# Swapping side chains on a minibinder against an Actinomycetota carrier domain

The surface covered by the binder consists of several helices and their adjoining loops, where hydrophobic side chains lie among charged, mostly acidic ones. It belongs to a carrier domain-containing protein from Actinomycetota.

Target sequence: MANVDSSVDESVKEAVTEALALDDDEVTMESTLMNDLGAESIDLLDILFRIEKSTGVKIEASDLGDYIQGGIPDDEFSDDSEVITAKGAEHLAKIMPQLDPSDVEGSVKADEVIGLFTVQNLVDLVKSRANRAA

Starting binder, a 75-residue minibinder: QEEEEEARAVFEELFAPKVQRLASRRGRFPSSAEEISFLIDLFRRLFRRFLSIQSGGGLFGREFRRQIRRYRRRR

Predicted structure:
């Protein structure tokens, strides 16, 4: 019953908590790193570093960006005004299941997507990379 | 080079508030040799990652280049 997945959950939550100087009870799996918890870009780098230290899973910041964009070319992921396209929204809903693609398409700018990224989304990424490397 | 020096200045502006937030949790600024060494190591590791984002494409590369453009406009 118990498995390594719960250890990743705790490691990621601790990395977030420590990087942002928060209390343990302020961080939930549903918390958005930036919009809810106040993370800035430098804090995301710190979080990824702490996750590597605790789990052995190395995630570069470019890997996070690539994960979010899913290999979709810039001009197909967002339009000339940087607003997420239907193709981008469909992909985002797959990796961020809390999102409704109809709420994202035409409404969310590419640079705002990271603000919707949750602790759970980060845990899923870490688990994905851990299972692949194992 | 000049671009790396500029990137370092931008990174320092981002890092200082982060140190302040960490100090607030502790109720004081770091002062021991161990605490200062930790911050220096943290700065170096995060700066290296910051540089790799700046030179890359995609979502994070565009965001960090915007930060550099904002820095230039303030100077």
């Amino acid at each position: 019953m118990a498995n390594v997945d719960s250890s990743v959950d705790e490691s990621v939550k601790e990395a977030v908590t420590e990087a942002l100087a928060l209390d343990d009870d302020e961080v939930t799996m549903e918390s958005t790193l930036m919009n809810d918890l106040g993370a800035e870009s430098i804090d995301l780098l710190d979080i990824l570093f702490r996750i590597e230290k605790s789990t052995g899973v190395k995630i570069e910041a470019s890997d996070l960006g690539d994960y979010i964009q899913g290999g979709i070319p810039d001009d197909e992921f967002s339009d000339d005004s940087e607003v997420i396209t239907a193709k981008g929204a469909e992909h985002l809903a797959k990796i961020m299941p809390q999102l409704d693609p109809s709420d994202v398409e035409g409404s969310v700018k590419a640079d705002e997507v990271i603000g919707l990224f949750t602790v759970q989304n980060l845990v899923d990424l870490v688990k994905s990379r851990a299972n692949r490397a194992a | 080079q000049e671009e790396e020096e500029e990137a370092r200045a931008v990174f320092e502006e981002l890092f200082a508030p982060k140190v302040q937030r960490l100090a607030s949790r502790r109720g004081r600024f770091p002062s021991s040799a161990e605490e200062i060494s930790f911050l220096i190591d943290l700065f170096r590791r995060l700066f290296r990652r910051f540089l790799s984002i700046q030179s890359g494409g995609g979502l994070f590369g565009r965001e960090f280049r915007r930060q550099i453009r904002r820095y230039r406009r303030r100077r």

All structures and effects described here came from computational prediction, and none was confirmed by experiment. Every swap was made in the binder, and each mutant was built from and compared with the running best. The starting design could not be placed reliably on the target.

1. The first mutant carried p.Arg25Lys in helix 1, where the arginine had no assignable partners. Predicted binding was unchanged, and the swap was dropped. The placement remained uncertain, so exchanging one positive side chain for another apparently did little by itself.

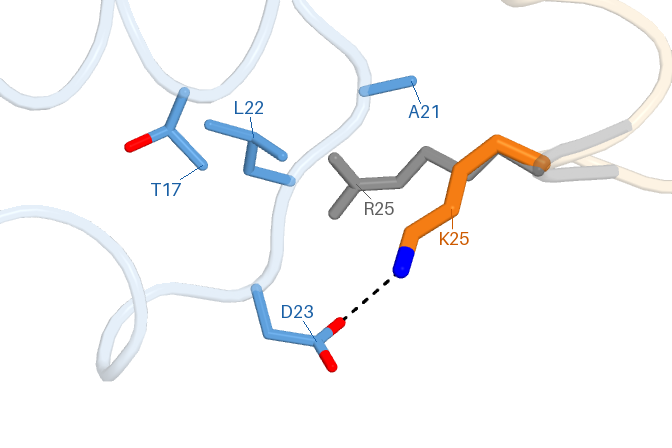
The p.Arg25Lys swap near target Thr17, Ala21, Leu22 and Asp23, with the old side chain gray, the new one orange and target residues blue. Throughout, dashed lines are the polar contacts of just the one model drawn; the text follows the consensus of the predictions, so the two can differ.

2. In p.Arg25Tyr + p.Phe64Leu, helices 1 and 3 were altered at residues that likewise had no known partners. The mutant underperformed in silico and was discarded. It also lacked a dependable placement, leaving no contacts to explain the decline.

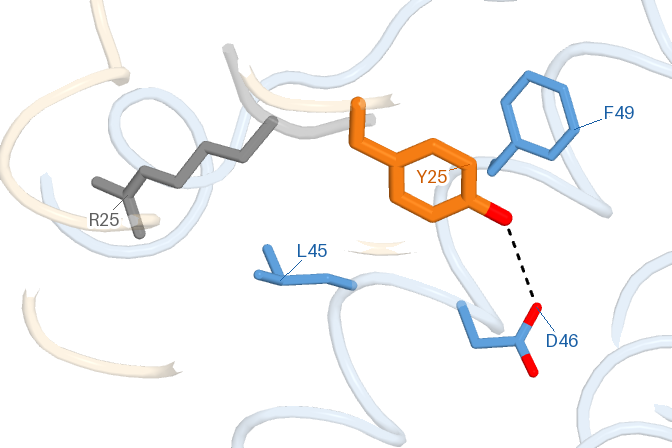
The p.Arg25Tyr swap with target Leu45, Asp46 and Phe49, the old binder overlaid on the new pose.

3. The pair p.Arg25Lys + p.Arg45Glu combined the helix 1 lysine with a charge reversal in helix 2, still without defined starting contacts. The modelled interface improved, and this became the running best. A credible pose emerged, with Lys25 against target Ala21 and Glu45 against target Phe49. Since the lysine alone had been neutral, Glu45 probably mattered, alone or with it, perhaps by trimming the binder's large positive charge.

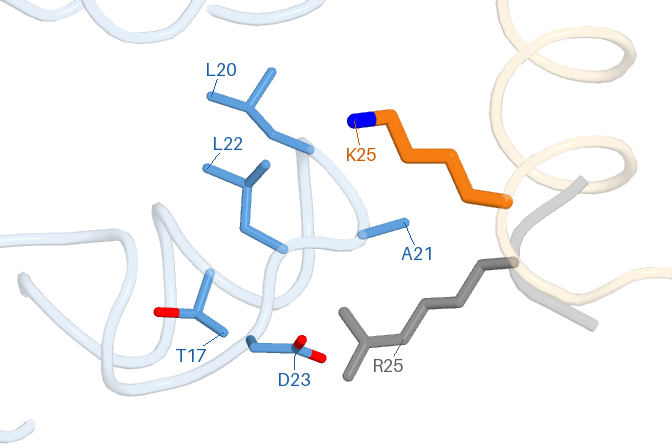
The p.Arg25Lys swap beside target Thr17, Leu20, Ala21, Leu22 and Asp23.

4. Next came p.Glu45Leu + p.Gly58Arg. Glu45 had rested on target Phe49, while Gly58, in a loop, had grazed target Asp66. Computed binding went down, and neither swap was kept. The pose became uncertain again, possibly because the glutamate was missed or because the loop needed glycine's flexibility.

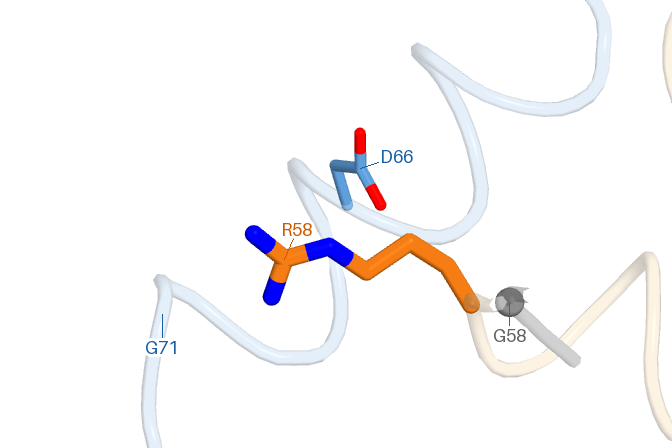
The p.Gly58Arg swap near target Asp66 and Gly71.

5. With p.Phe38Asp + p.Leu46Asp, helix 2 exchanged hydrophobic residues for acids. Phe38 had brushed target Arg50, and Leu46 had lain against target Leu45 and Asp46. The pair was predicted to destabilize the complex severely and was rejected. No reliable pose survived. A carboxylate facing a leucine and another carboxylate would plausibly be costly, although the two swaps were not separated.

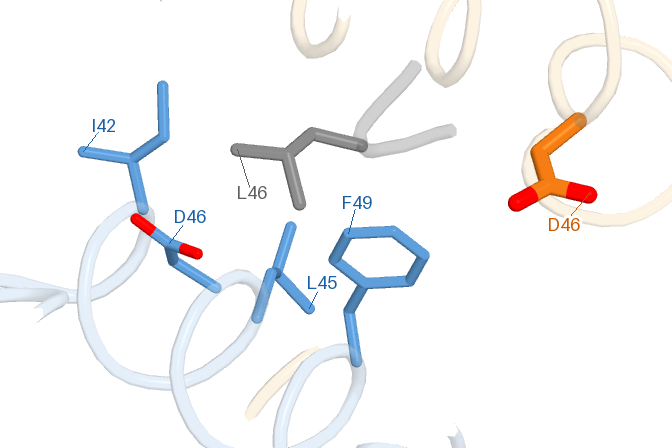
The p.Leu46Asp swap with target Ile42, Leu45, Asp46 and Phe49, the mutant overlaid on the earlier pose.

6. The single swap p.Gln67Leu replaced a helix 3 residue in marginal contact with target Ser41. Computed binding held level, and the running best stood. Leu67 found no consistent partner, and binder Leu22 and Phe60 left target Ala21 and Ala61, respectively. Hydrophobicity alone seemed insufficient here.

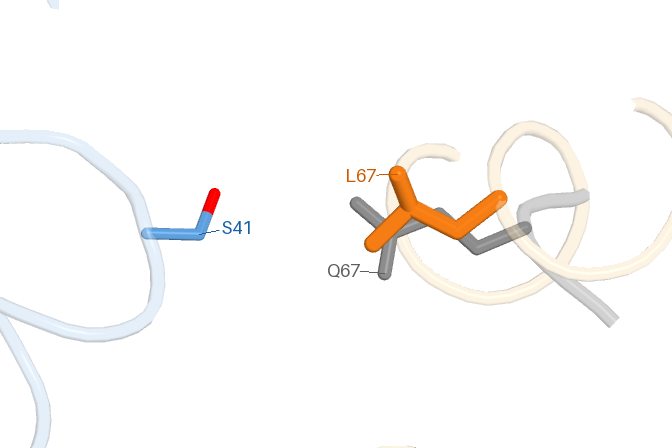
The p.Gln67Leu swap near target Ser41.

7. In p.Glu63Ile + p.Gln67Met, the same glutamine was replaced along with Glu63, which had no regular partner. This mutant outperformed the running best in silico and succeeded it. Ile63 settled against target Ala110 and Asp111, and Met67 against target Met34 and Ser41. Binder Arg66 gained a salt bridge to target Glu82, though binder Arg21 lost one to target Glu40. Removing an acid near target Asp111 and adding a long, flexible hydrophobic side chain may both have helped.

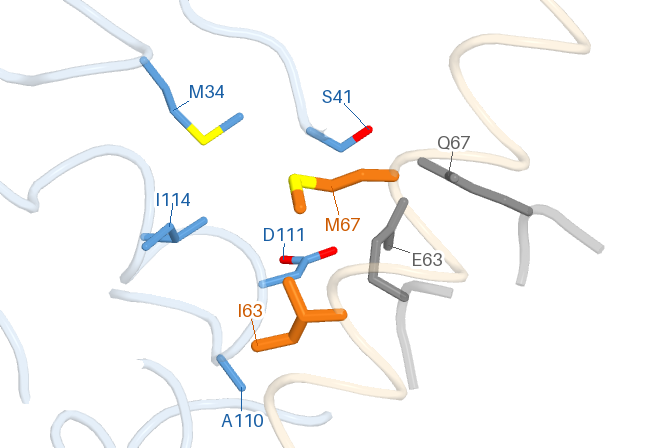
The p.Gln67Met and p.Glu63Ile swaps with target Met34, Ser41, Ala110, Asp111 and Ile114, the old binder overlaid on the new pose.

8. The swaps p.Leu42Ala + p.Leu46Tyr altered helix 2, where Leu42 had touched target Phe49 and Leu46 had spanned target Ile42, Leu45, Asp46 and Phe49. Predicted binding was reduced, so both leucines stayed. Ala42 still met target Phe49. Tyr46 hydrogen-bonded to target Asp46 but lost target Leu45 and Phe49, while binder Phe11 and Phe15 left target Ile42. The hydrogen bond probably could not repay the lost packing.

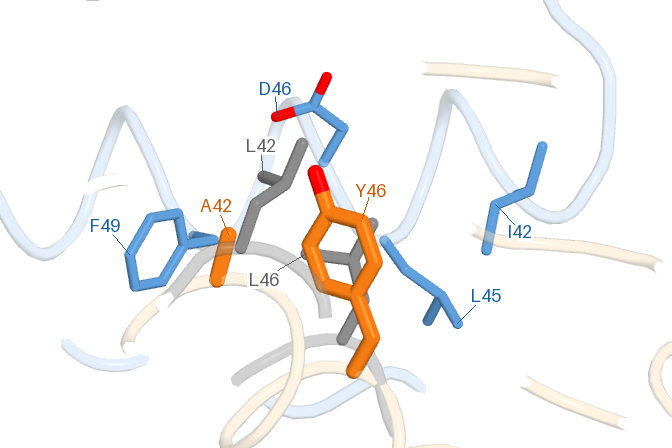
The p.Leu46Tyr and p.Leu42Ala swaps with target Ile42, Leu45, Asp46 and Phe49.

9. The next mutant was p.Leu14Asn + p.Arg66Met. Leu14 in helix 1 had contacted target Ile42, and Arg66 in helix 3 had formed salt bridges with target Glu82 and Asp111. The modelled interface deteriorated, and the pair was set aside. Asn14 stayed beside target Ile42, but Met66 had no lasting contact. Lost charge pairing, a polar group against isoleucine, or both could account for this.

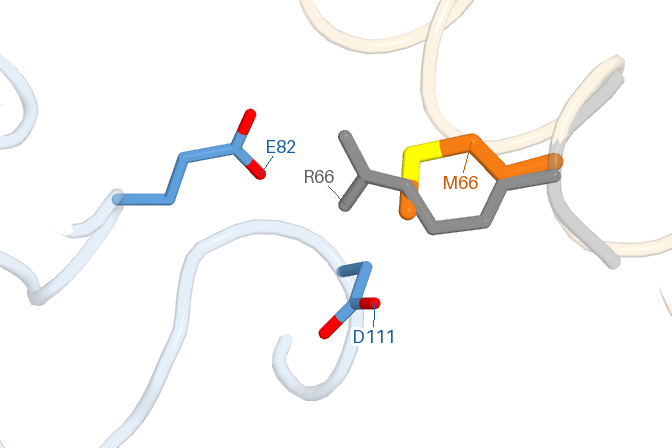
The p.Arg66Met swap near target Glu82 and Asp111.

10. Alone, p.Arg49Ser shortened a helix 2 residue that had lain along target Leu45 and Phe49 and paired with target Glu52. Computed binding fell steeply, and the arginine was retained. Serine reached only target Leu45, and contacts gained elsewhere did not compensate. Arginine probably served twice over, its aliphatic stem covering hydrophobic surface and its charged tip meeting the acid.

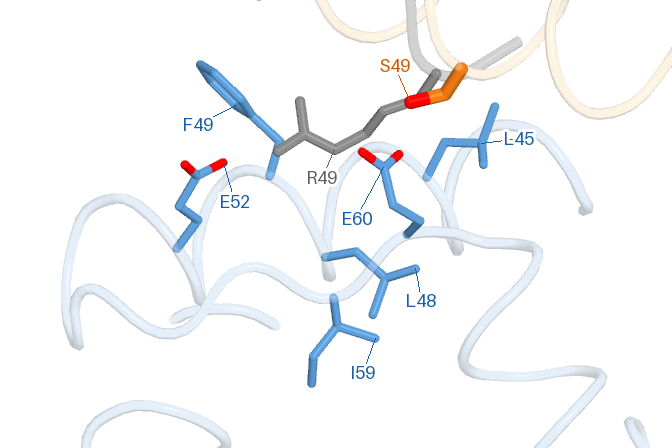
The p.Arg49Ser swap with target Leu45, Leu48, Phe49, Glu52, Ile59 and Glu60.

11. In p.Phe38Ile + p.Leu46Arg, the residues replaced were Phe38, just within reach of target Arg50, and Leu46, seated among target Ile42, Leu45, Asp46 and Phe49. The mutant underperformed badly in silico and was abandoned. Ile38 had no stable partner. Arg46 formed a salt bridge with target Asp46 but gave up target Ile42 and Leu45, again suggesting that this site valued hydrophobic fit over polar pairing.

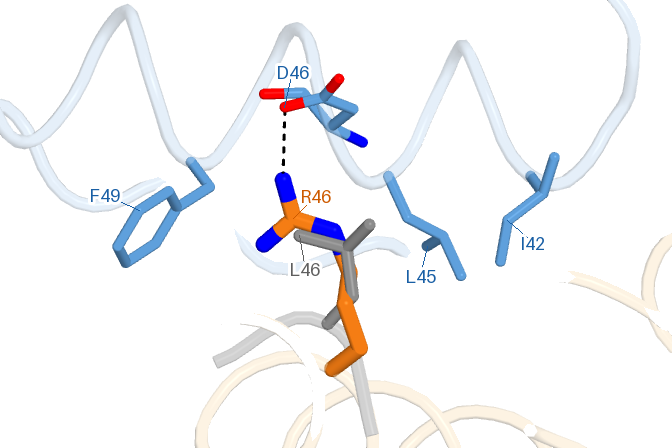
The p.Leu46Arg swap with target Ile42, Leu45, Asp46 and Phe49.

12. The swap p.Tyr71Asp replaced a helix 3 ring that had leaned on target Glu40. It was predicted to stabilize the complex greatly and gave the new running best. Asp71 hydrogen-bonded to both the side chain and backbone of target Ser41, at the start of a helix, where an acid is often well accommodated. These bonds apparently outweighed repulsion from target Glu40. Binder Phe60 also gained target Gln69 and Phe77, while binder Phe64 left target Ser41 and Leu45.

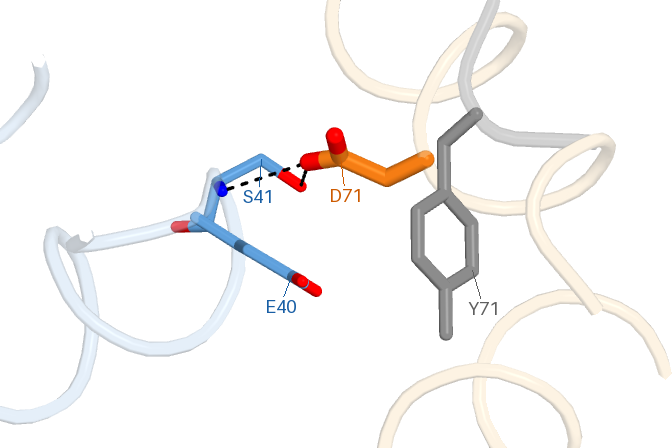
The p.Tyr71Asp swap beside target Glu40 and Ser41.

13. The pair p.Leu42Gln + p.Arg75His changed Leu42, which had rested on target Phe49, and the terminal Arg75, salt-bridged to target Glu40. Predicted binding was improved, and both swaps were carried forward. Gln42 kept the ring contact and added a hydrogen bond to target Asp46, while His75 hydrogen-bonded to target Glu40. Binder Phe38 also reached target Phe49. Glutamine may suit this border between hydrophobic and charged surface, but its contribution was not isolated.

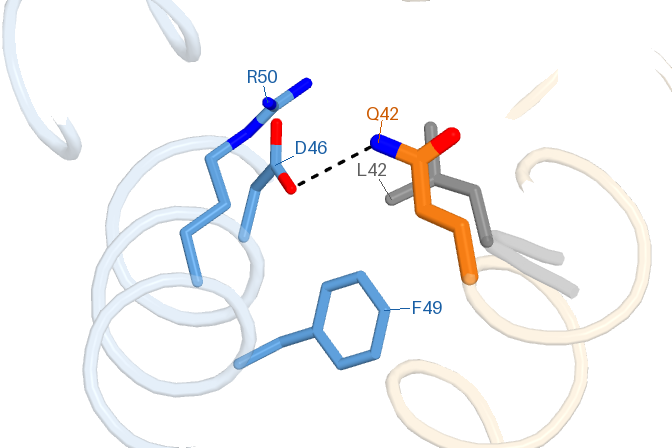
The p.Leu42Gln swap with target Asp46, Phe49 and Arg50.

14. Helix 1 received p.Lys18Val + p.Leu22His. Lys18 had formed salt bridges with target Asp43 and Asp46, touched target Ile42 and hydrogen-bonded to the target Ala19 backbone; Leu22 had covered target Leu20 and Ala21. The mutant performed about equally in silico and was not adopted. Val18 kept only target Ile42, but His22 bonded to the backbone of target Glu18 and Ala19, and binder Arg21 gained contacts nearby. Gains and losses may have cancelled.

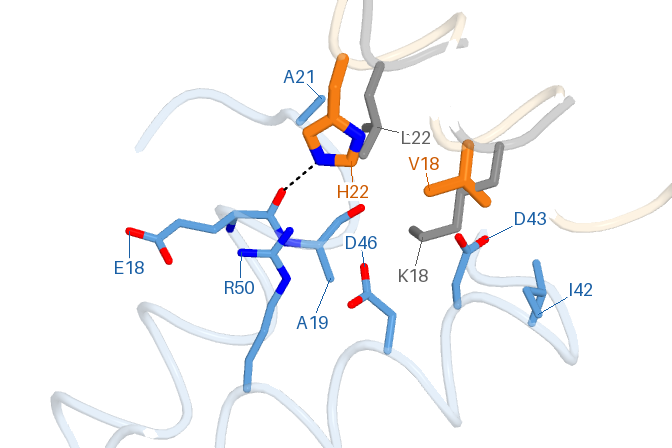
The p.Lys18Val and p.Leu22His swaps with target Glu18, Ala19, Ala21, Ile42, Asp43, Asp46 and Arg50.

15. In p.Leu22His + p.Asp41Glu, Leu22 was again taken from beside target Leu20 and Ala21, together with helix 2 Asp41, which had skimmed target Phe49 and Lys53. Predicted binding was essentially unchanged, and the running best remained. His22 bonded to the target Glu18 backbone, and the longer Glu41 formed a salt bridge with target Lys53. Such polar contacts may gain little over contact with water.

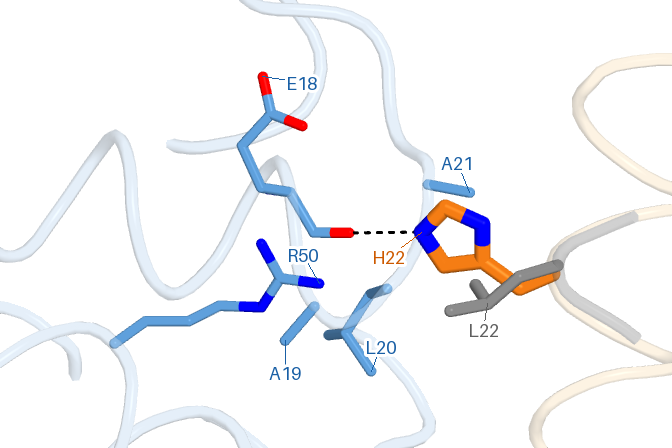
The p.Leu22His swap with target Glu18, Ala19, Leu20, Ala21 and Arg50.

16. The swaps p.Leu14Asn + p.Arg62Met replaced Leu14, on target Ile42, and helix 3 Arg62, at the fringe of target Asp74 and Glu82. Computed binding dropped, and neither was retained. Asn14 still touched target Ile42, Met62 only brushed target Glu82, and binder Arg74 lost its salt bridge to target Glu40. Both Asn14 mutants had now declined, which implicated that swap, although each had also lost an arginine.

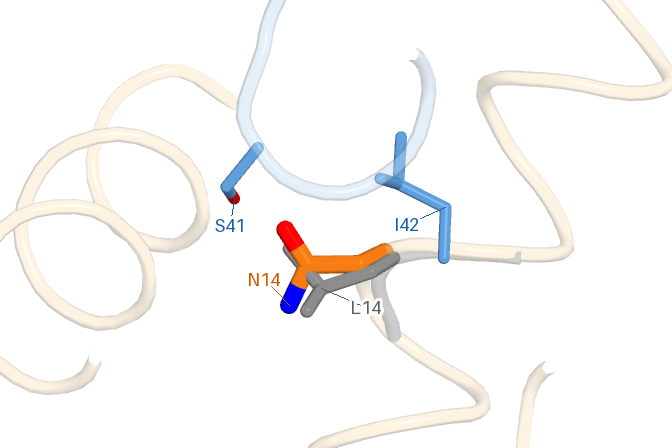
The p.Leu14Asn swap beside target Ser41 and Ile42.

17. In p.Lys25Asp + p.Phe38Leu, the outgoing Lys25 had touched target Ala21 and hydrogen-bonded to the target Leu20 backbone, while Phe38 had spread across target Phe49, Arg50 and Lys53. The modelled interface deteriorated, and the mutant was discarded. Asp25 could not donate the hydrogen bond, and Leu38 only grazed target Lys53. Either loss could have been responsible.

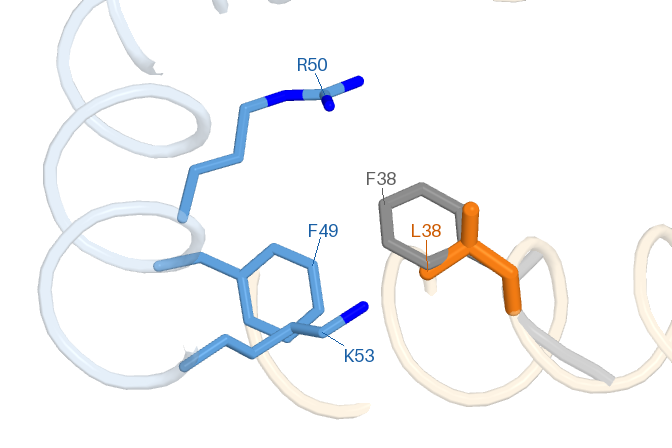
The p.Phe38Leu swap with target Phe49, Arg50 and Lys53.

18. The pair p.Phe11Lys + p.Asp41Ala removed a helix 1 ring from target Ile42 and an acid lying loosely by target Phe49 and Lys53. Computed binding scarcely moved, so the running best was kept. Neither new residue made a persistent contact, suggesting that both positions were peripheral.

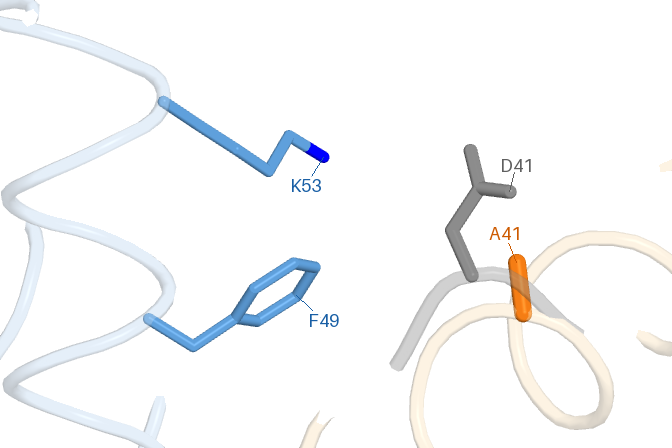
The p.Asp41Ala swap near target Phe49 and Lys53.

The best design overall was mutant 13, which carried p.Arg25Lys + p.Leu42Gln + p.Arg45Glu + p.Glu63Ile + p.Gln67Met + p.Tyr71Asp + p.Arg75His. It far outperformed the start in silico, and its interface was modelled with confidence.

Final binder: QEEEEEARAVFEELFAPKVQRLASKRGRFPSSAEEISFLIDQFRELFRRFLSIQSGGGLFGRIFRRMIRRDRRRH

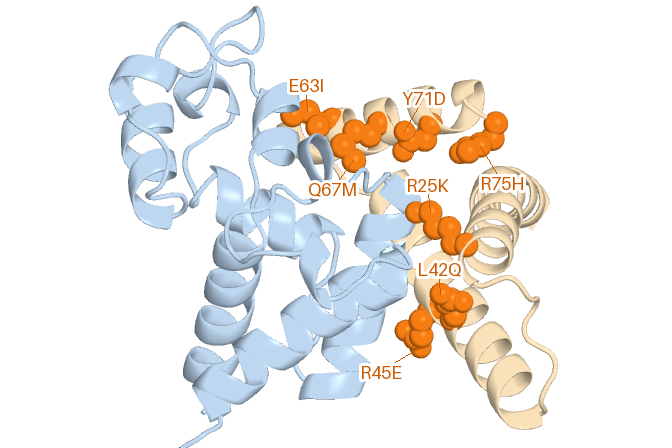
The final complex, with the target pale blue, the binder pale orange and side chains differing from the start as orange spheres.

For this target, the predictions favored covering the hydrophobic patch of Ile42, Leu45 and Phe49 while pairing with the acids around it. The clearest evidence, from single swaps, supported a long, basic side chain at binder position 49, reaching target Glu52, and a short hydrogen-bond acceptor, aspartate, at position 71, facing target Ser41.

Paired swaps gave less certain support to binder Leu46 at the center of the patch, with Leu14, Phe38, Gln42 and Glu45 around it. They also favored hydrophobic Ile63 and Met67 toward target Ala110 and Met34, Arg66 between target Glu82 and Asp111, and a hydrogen-bond donor such as Lys25 near the target Leu20 backbone. Binder positions 11, 18, 22 and 41 appeared more tolerant.

The predictions argued against shortening binder Arg49, placing charged or bulky polar residues at position 46, and giving up Phe38 or Leu14. New salt bridges and hydrogen bonds did not rescue the mutants that surrendered central hydrophobic packing.